A nanobody against a Myxococcaceae HEAT repeat protein

The surface this binder covers, on a HEAT repeat domain-containing protein from Myxococcaceae, is built from neighbouring helices and their connecting loops. It mixes leucines and alanines with exposed backbone, glutamates and arginines.

Target sequence: MAPAPGPLRDEALRLLAQPSVRGTAWSRLGPEVVPVLAALTEDPSVPDAQRMRAVTALSLVEAPQAGPTLQAMMEDPQRPADVRTRAAAALGQCLGFEAVTALRARLEDQDVRIRAAVAQALGRLGGQQVREALEERLPREEVPQVREALQQGLTLAEP

Starting design, a 124-residue nanobody: EVQLLESGGGEVQPGGSLRLSCAASGFTFRYFDMSWYRQAPGKQREWVSTIKSGGSAKYAESVKGRFTISRDNAKNTLYLQMSSLRAEDTAVYYCARNFDNLIDIEDNEDNIVWGQGTLVTVKP

Co-folded model of the target and the binder:
């Protein structure tokens, strides 16, 4: 059965128009809002700020599909980099330490912006596995922006 | 429904120890950073300690070396081991689940889930 896009989409858009929304507002919409939010991230009629908030909102739904959806966004090279970088941050928030494997793999991404974003997302998660990943990547990284992000991630991950 | 239920508070002499517990339910506990906060009578609630989903911990300067935060993900339980207690530690202690790193939502306080608190009294 297809989702009920009209009312649920309208409510999601109402929440996305607000600059600050409680996480319980998103979790109360239930797991069917996940595909609605994903579709909104690709909808050109939705303002850019609200499309980015939709990516973050996925981490607040508390639904089993949210993590896989965010990971797919982060890993999709056909998605705009701003969506992919937001998905990386949101994935860390959504899955906590279980996001480390997927984020670590993106330290090798061809897009500079993705490598920088996942270095920061890893740093926020912290722990020895994260510090080892960032320290391993840093000497191989040649782009100054990404080297700075790796250093910032190491600082965030300090015990 | 997300619930956080603190226990372990009580009265203790200066220099004593207490272990606080927080039983969590209604969410996937292991995914979240968890924190302790406290509120002394007539004061604003203040941060005490955070343990990240991966296990690393940070502490307020006033409690470093005396308090240890820990978690048991199998039991969905957060702990605070308090030692060398002082009168200034008297407060209601709150367990909290928070979302750090909400880039598009600037006020994380609206996303924090709070327990009901447990009172710790350190006698003068």
């Amino acid at each position: 059965m297809a989702p009920a896009p009209g009312p649920l989409r309208d409510e999601a858009l109402r929440l996305l128009a607000q600059p600050s929304v409680r996480g319980t507002a998103w979790s109360r919409l239930g797991p069917e809002v996940v595909p609605v939010l994903a579709a909104l991230t690709e909808d050109p009629s939705v303002p850019d700020a609200q499309r980015m908030r939709a990516v973050t909102a996925l981490s607040l739904v508390e639904a089993p599909q949210a993590g896989p959806t965010l990971q797919a966004m982060m890993e999709d090279p056909q998605r705009p980099a701003d969506v992919r970088t937001r998905a990386a941050a949101a994935l860390g928030q959504c899955l906590g330490f279980e996001a480390v494997t997927a984020l670590r793999a993106r330290l090798e991404d061809q897009d500079v912006r993705i490598r920088a974003a996942v270095a920061q997302a890893l740093g926020r998660l912290g722990g020895q596995q994260v510090r080892e990943a960032l320290e391993e990547r840093l000497p191989r990284e040649e782009v100054p922006q990404v080297r700075e992000a790796l250093q910032q991630g190491l600082t965030l991950a300090e015990p | 429904e997300v619930q956080l239920l603190e226990s372990g508070g009580g009265e203790v002499q200066p220099g004593g120890s207490l272990r606080l517990s927080c039983a969590a339910s209604g969410f996937t506990f292991r995914y979240f950073d968890m924190s302790w906060y406290r509120q002394a009578p007539g004061k604003q609630r203040e941060w005490v300690s955070t343990i990240k989903s991966g296990g690393s911990a940070k502490y307020a300067e006033s409690v470093k070396g005396r308090f240890t935060i820990s978690r048991d993900n199998a039991k969905n339980t957060l702990y605070l081991q308090m030692s060398s207690l002082r009168a200034e530690d008297t407060a209601v202690y709150y367990c909290a689940r928070n979302f750090d790193n909400l880039i598009d939502i600037e006020d994380n306080e609206d996303n924090i889930v709070w327990g009901q608190g447990t009172l710790v009294t350190v006698k003068p």

Numbering is sequential along each chain, with no antibody scheme. At the start, the binder's CDR1 loop lies against target L95 and E98, CDR2 meets the backbone of F97 and R124, and CDR3 spreads across T56, L60, E62, R86 and Q93. Structures and outcomes alike are computed, not measured, with each effect resting on how a structure prediction model rates the interface. Each trial modifies the best design so far, called the reference.

Trial 1. F99->S and D104->G alter CDR3, where F99 rests on target L60 and Q93, and D104 touches target R53, hydrogen-bonds to T56 and pairs with R86. The variant may well bind far less tightly than the reference, by this prediction. It has no reliable pose. Losing the ring, the charge or both could be responsible, and the starting design stays.

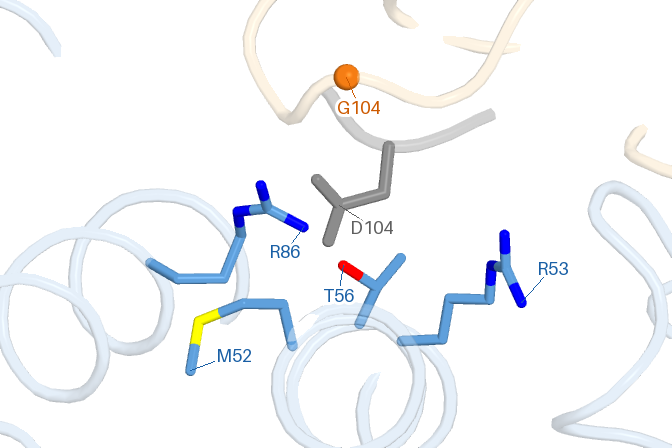
D104->G beside target R53, T56 and R86, with the old side chain in gray, the new one in orange and target residues in blue. These views use one predicted model apiece and draw its polar contacts as dashes; a bond that most other predictions lack is treated as absent in the text.

Trial 2. L102->F enlarges a CDR3 residue that leans on target Q93. Compared with the reference, this binder shows a gain in predicted affinity, and it becomes the new reference. The ring reaches target A89, G92, Q93, A121, R124 and L125, probably filling the space between helices better than leucine does. Elsewhere, binder D100 gains a salt bridge to target R124, while binder D104 lets go of T56 and R86.

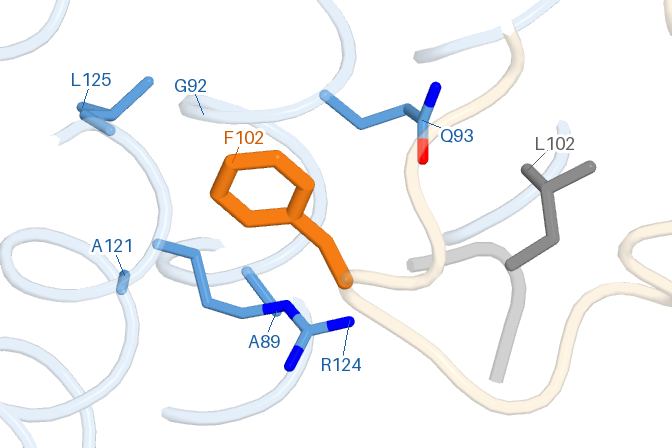
L102->F among target A89, Q93, A121 and R124, with the old binder laid onto the new pose.

Trial 3. D100->Y and I105->S replace the aspartate paired with target R124 and an isoleucine lying against target T56. Computed affinity falls steeply relative to the reference. The binder cannot be placed with confidence; the missing charge is a plausible cause, but its effect cannot be separated from that of losing the isoleucine.

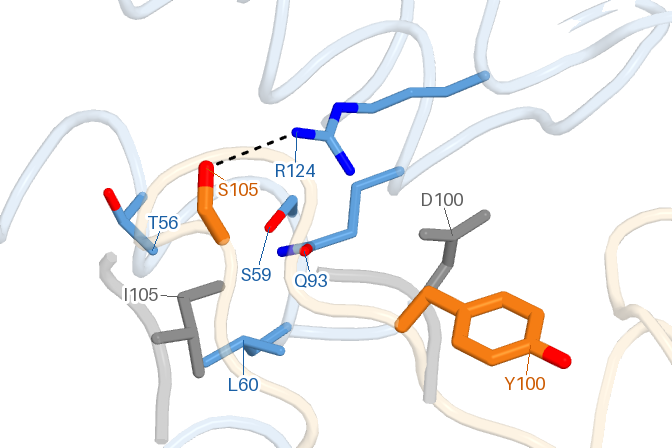
D100->Y and I105->S near target T56, L60, Q93 and R124.

Trial 4. Y31->S shortens the CDR1 residue that lies across target L95 and E98. Predicted recognition of the target is much poorer than in the reference. No dependable pose emerges. Serine keeps a hydroxyl but is presumably too short to cover the surface under the ring.

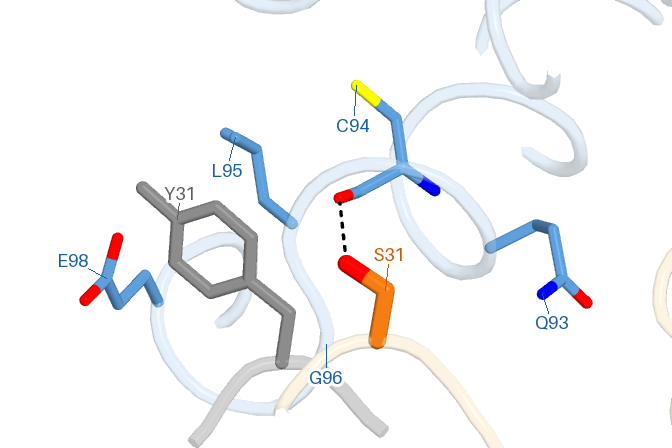
Y31->S beside target C94, L95, G96 and E98.

Trial 5. R97->V and E106->Q each remove a charge from CDR3, where R97 pairs with target E62 and E106 only grazes target S20. This sequence is predicted to bind far more loosely, and its placement is uncertain. The arginine is the likelier cause, given its salt bridge, although this trial alone cannot show that.

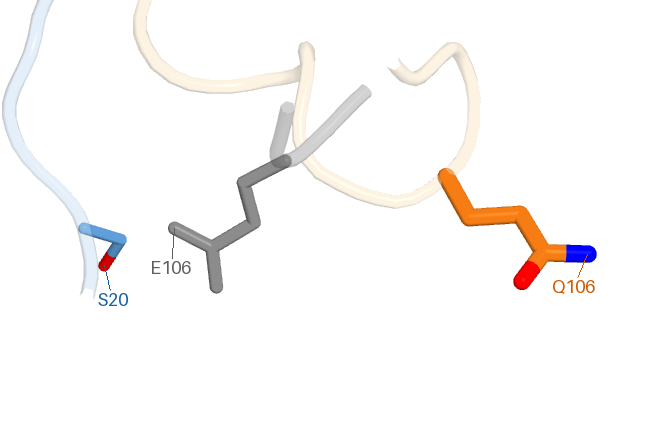
E106->Q near target S20, with the variant laid onto the earlier design's pose.

Trial 6. K58->G removes a CDR2 side chain that just brushes target L156 and E158. The substitution is expected to leave the binder holding the target much less tightly. There is no trustworthy pose, and such faint contacts do not explain the loss. Glycine might loosen the binder's own backbone, but that is conjecture.

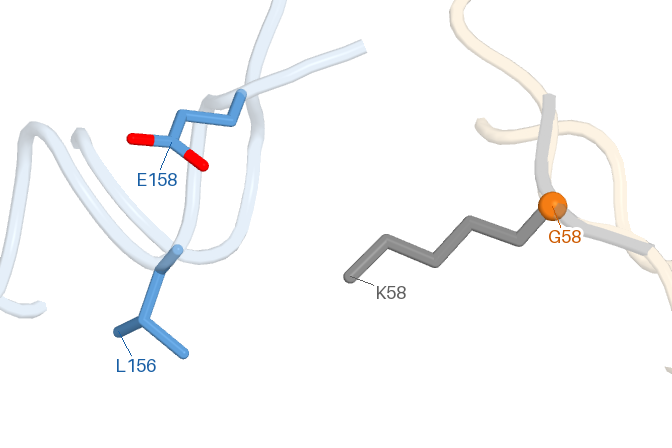
K58->G near target L156 and E158, with the variant laid onto the earlier design's pose.

Trial 7. Y31->V puts a small, branched hydrophobic residue in place of the ring on target L95 and E98. Taken alone, this variant may well bind far less tightly than the reference, as modelled. It finds no convincing position on the target. Together with the serine result, this suggests that the site needs the reach or flat shape of a ring.

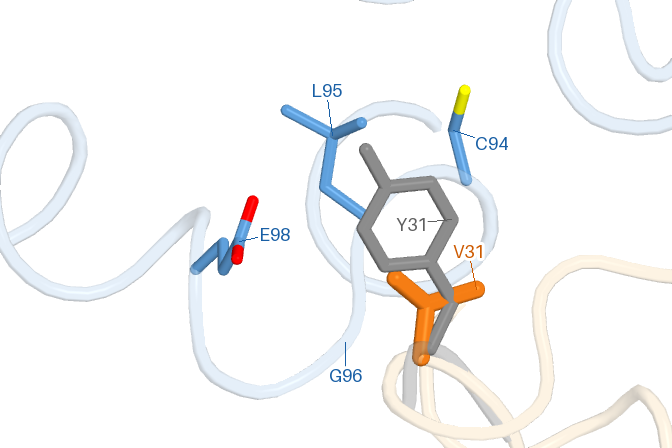
Y31->V beside target L95 and E98, with the variant laid onto the earlier design's pose.

Trial 8. R97->N exchanges the arginine paired with target E62 for a shorter, neutral amide. In comparison with the reference, the binder shows a large loss of predicted affinity. No pose can be trusted. With R97 changed on its own, it appears that polarity cannot stand in for a long, positively charged side chain.

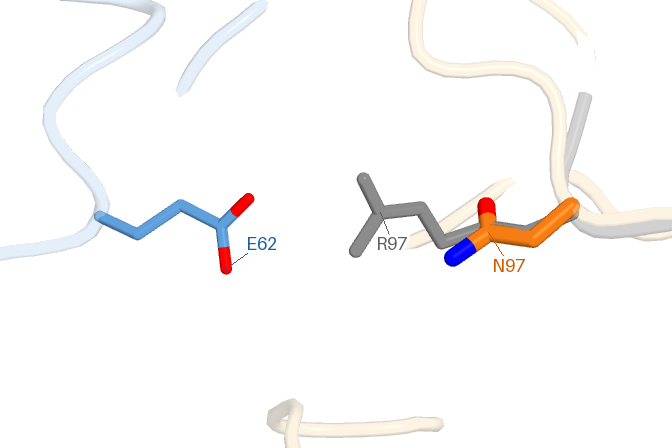
R97->N opposite target E62, with the variant laid onto the earlier design's pose.

Trial 9. F99->G removes the ring that sits on target L60 and Q93. Relative to the reference, modelled affinity falls sharply, and the complex is poorly defined. Glycine gives up the packing and adds flexibility to CDR3, either of which could matter. A need for the ring would also fit trial 1.

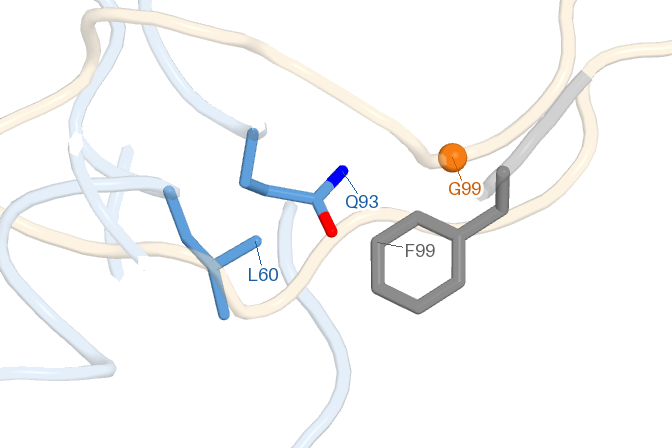
F99->G beside target L60 and Q93, with the variant laid onto the earlier design's pose.

Trial 10. F32->R changes a CDR1 residue that has no consistent contact with the target. Predicted recognition improves over the reference, and R32 is carried forward alongside F102. The arginine forms a salt bridge with target E62 and a hydrogen bond to the backbone of Q93, while the backbone of binder T28 also bonds to E62. A side chain that can donate hydrogen bonds probably suits this polar spot better than phenylalanine.

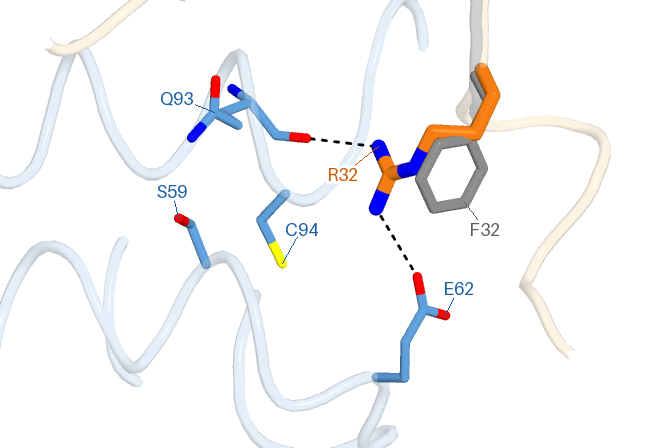
F32->R among target S59, E62, Q93 and C94.

Trial 11. Y31->H changes the ring now lying on target C94, L95 and E98, and I105->P changes a residue that now only skims target V21 and L60. The sequence containing both is predicted to bind much more tightly and becomes the reference. H31 keeps the packing on L95 and E98, adding hydrogen bonds to E98 and the C94 backbone, plus a main-chain bond with G96. P105 makes no lasting contact, while binder V2 settles against target T24. Histidine seems to combine a ring's shape with well-placed polar atoms, but proline may help by stiffening CDR3, so neither takes sole credit.

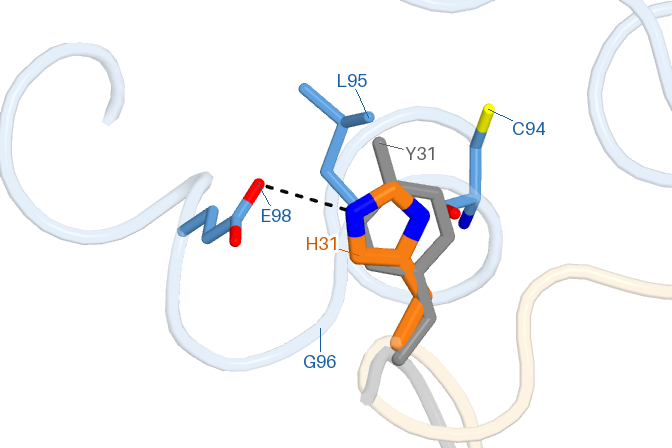
Y31->H beside target C94, L95, G96 and E98.

Trial 12. H31->F replaces the histidine bonded to target C94, G96 and E98, while G54->A adds a methyl group where CDR2 lightly meets target F97. In the prediction, the pair leaves the binder attached far less tightly. F31 still covers L95 and E98 but loses the hydrogen bonds, A54 presses on F97, and the pose shifts. The result fits a role for histidine's polar atoms, though the new methyl could also be displacing the binder.

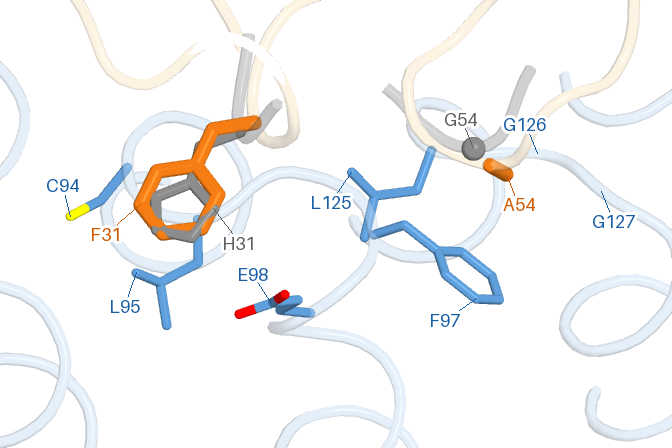
H31->F and G54->A near target C94, L95, F97 and E98.

Trial 13. D100->S and I103->S put serines into CDR3. D100 pairs with target R124 and bonds through its backbone to Q93, and I103 nestles against target T85, R86 and A89. By computation, this variant may well bind much less tightly than the reference. S100 scarcely reaches Q93, and S103 touches and hydrogen-bonds to R86 but leaves T85 and A89. The new bond apparently cannot offset the combined loss of a salt bridge and nonpolar packing.

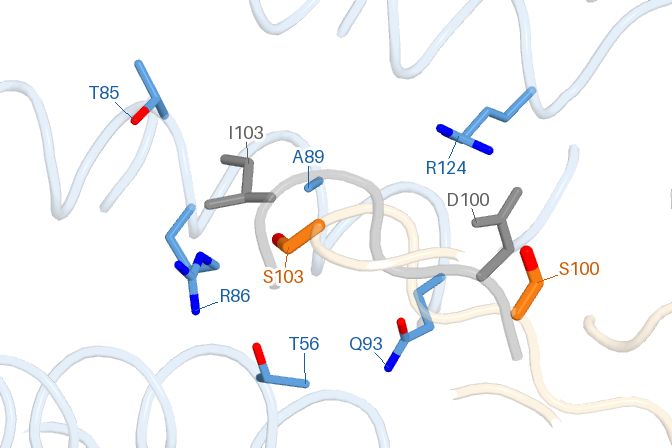
D100->S and I103->S near target T85, R86, A89, Q93 and R124.

Trial 14. K58->D reverses the charge lying loosely beside target L156 and E158, and N101->I replaces an asparagine hydrogen-bonded to target T56. Against the reference, this binder shows a large loss of computed affinity. D58 has no persistent contact, and I101 lies on target R124 instead of bonding to T56. That lost bond may matter, as may the lysine, whose removal was also costly in trial 6.

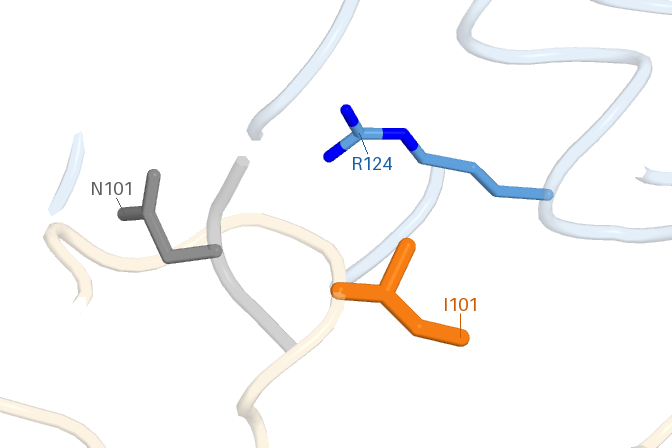
N101->I beside target R124, with the old binder laid onto the new pose.

Trial 15. R32->H replaces the arginine that pairs with target E62 and bonds to the backbone of S59 and Q93. Predicted affinity stays about level, and the reference keeps R32. H32 makes only glancing contact with Q93. Elsewhere, binder K52 gains target L125 and binder D107 gains V21, while binder D110 releases S20 and G23. The arginine's salt bridge therefore looks dispensable: either a polar side chain is enough here, or the rearranged contacts compensate.

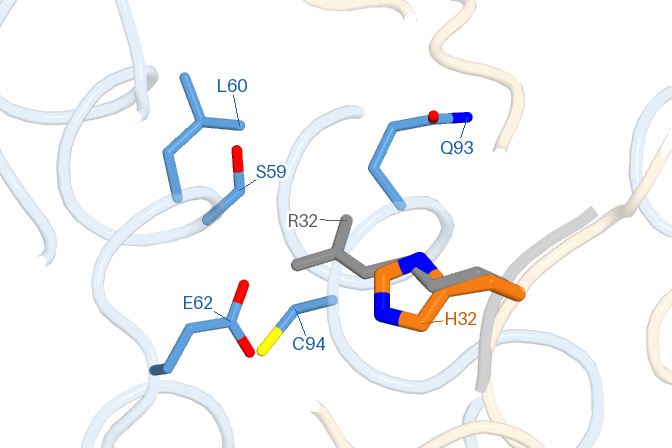
R32->H among target S59, E62, Q93 and C94.

Trial 16. K52->Y replaces a CDR2 lysine bonded to the backbone of target R124, and D104->Q neutralises an aspartate that is once again paired with target R86. Modelled recognition is far poorer than in the reference. Y52 only brushes R124 and L125, and Q104 hardly meets R86. Either lost polar interaction could account for this, although trial 2 improved even as the D104 salt bridge broke.

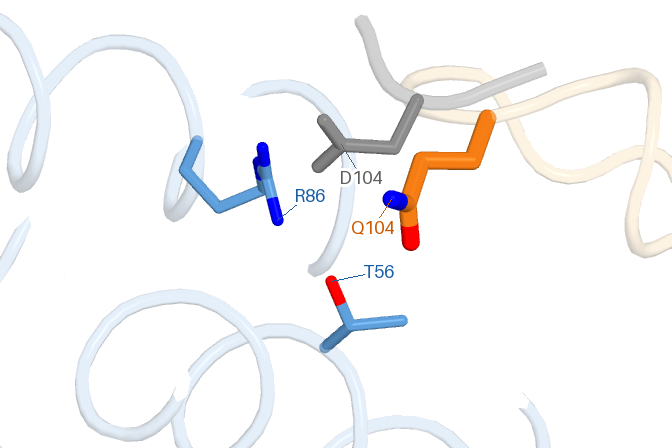
D104->Q beside target T56 and R86.

Trial 17. F102->L restores the starting residue where the ring now contacts target A89, A117, Q120, A121 and R124. The substitution is expected to leave the binder gripping the target far less tightly. Leucine retains only R124, and neighbouring binder I103 loses target T85. This mirrors trial 2 and supports the idea that a broad ring is needed to reach the alanine-lined surface.

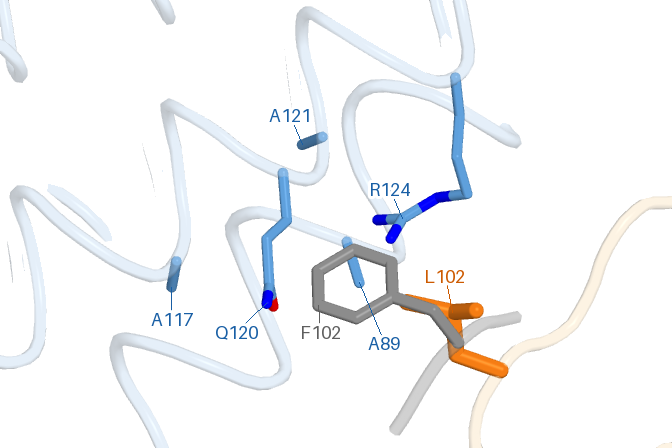
F102->L among target A89, A117, Q120, A121 and R124.

The best design overall is the one from trial 11, carrying Y31->H, F32->R, L102->F and I105->P. It is predicted to bind far better than the starting design, with a confidently modelled interface.

Final sequence: EVQLLESGGGEVQPGGSLRLSCAASGFTFRHRDMSWYRQAPGKQREWVSTIKSGGSAKYAESVKGRFTISRDNAKNTLYLQMSSLRAEDTAVYYCARNFDNFIDPEDNEDNIVWGQGTLVTVKP

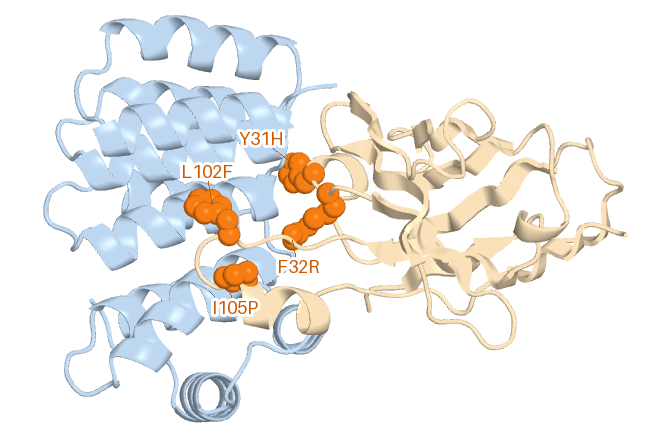
The whole final complex, with the target in pale blue, the binder in pale orange and the side chains that differ from the start as orange spheres.

The predictions favor a binder that lays aromatic rings on the target's helices and surrounds them with polar contacts. The clearest preferences are phenylalanine at binder position 102 against target A89, A117 and A121, phenylalanine at 99 on target L60 and Q93, and arginine at 97 opposite target E62. In CDR1, they favor a ring at 31 over target L95 and E98, with hydrogen-bonding histidine faring best, though tested only alongside P105. At 32, arginine improves on phenylalanine, and histidine serves about as well as arginine.

Paired substitutions suggest, less firmly, keeping binder D100 and D104 acidic opposite target R124 and R86, I103 hydrophobic, K52 and N101 able to hydrogen-bond, and G54 small. Binder K58 is also best retained, although its contacts do not show why. The changes to avoid, by these predictions, are trading the rings at 31, 99 or 102 for smaller non-aromatic side chains and removing the positive charge at 97.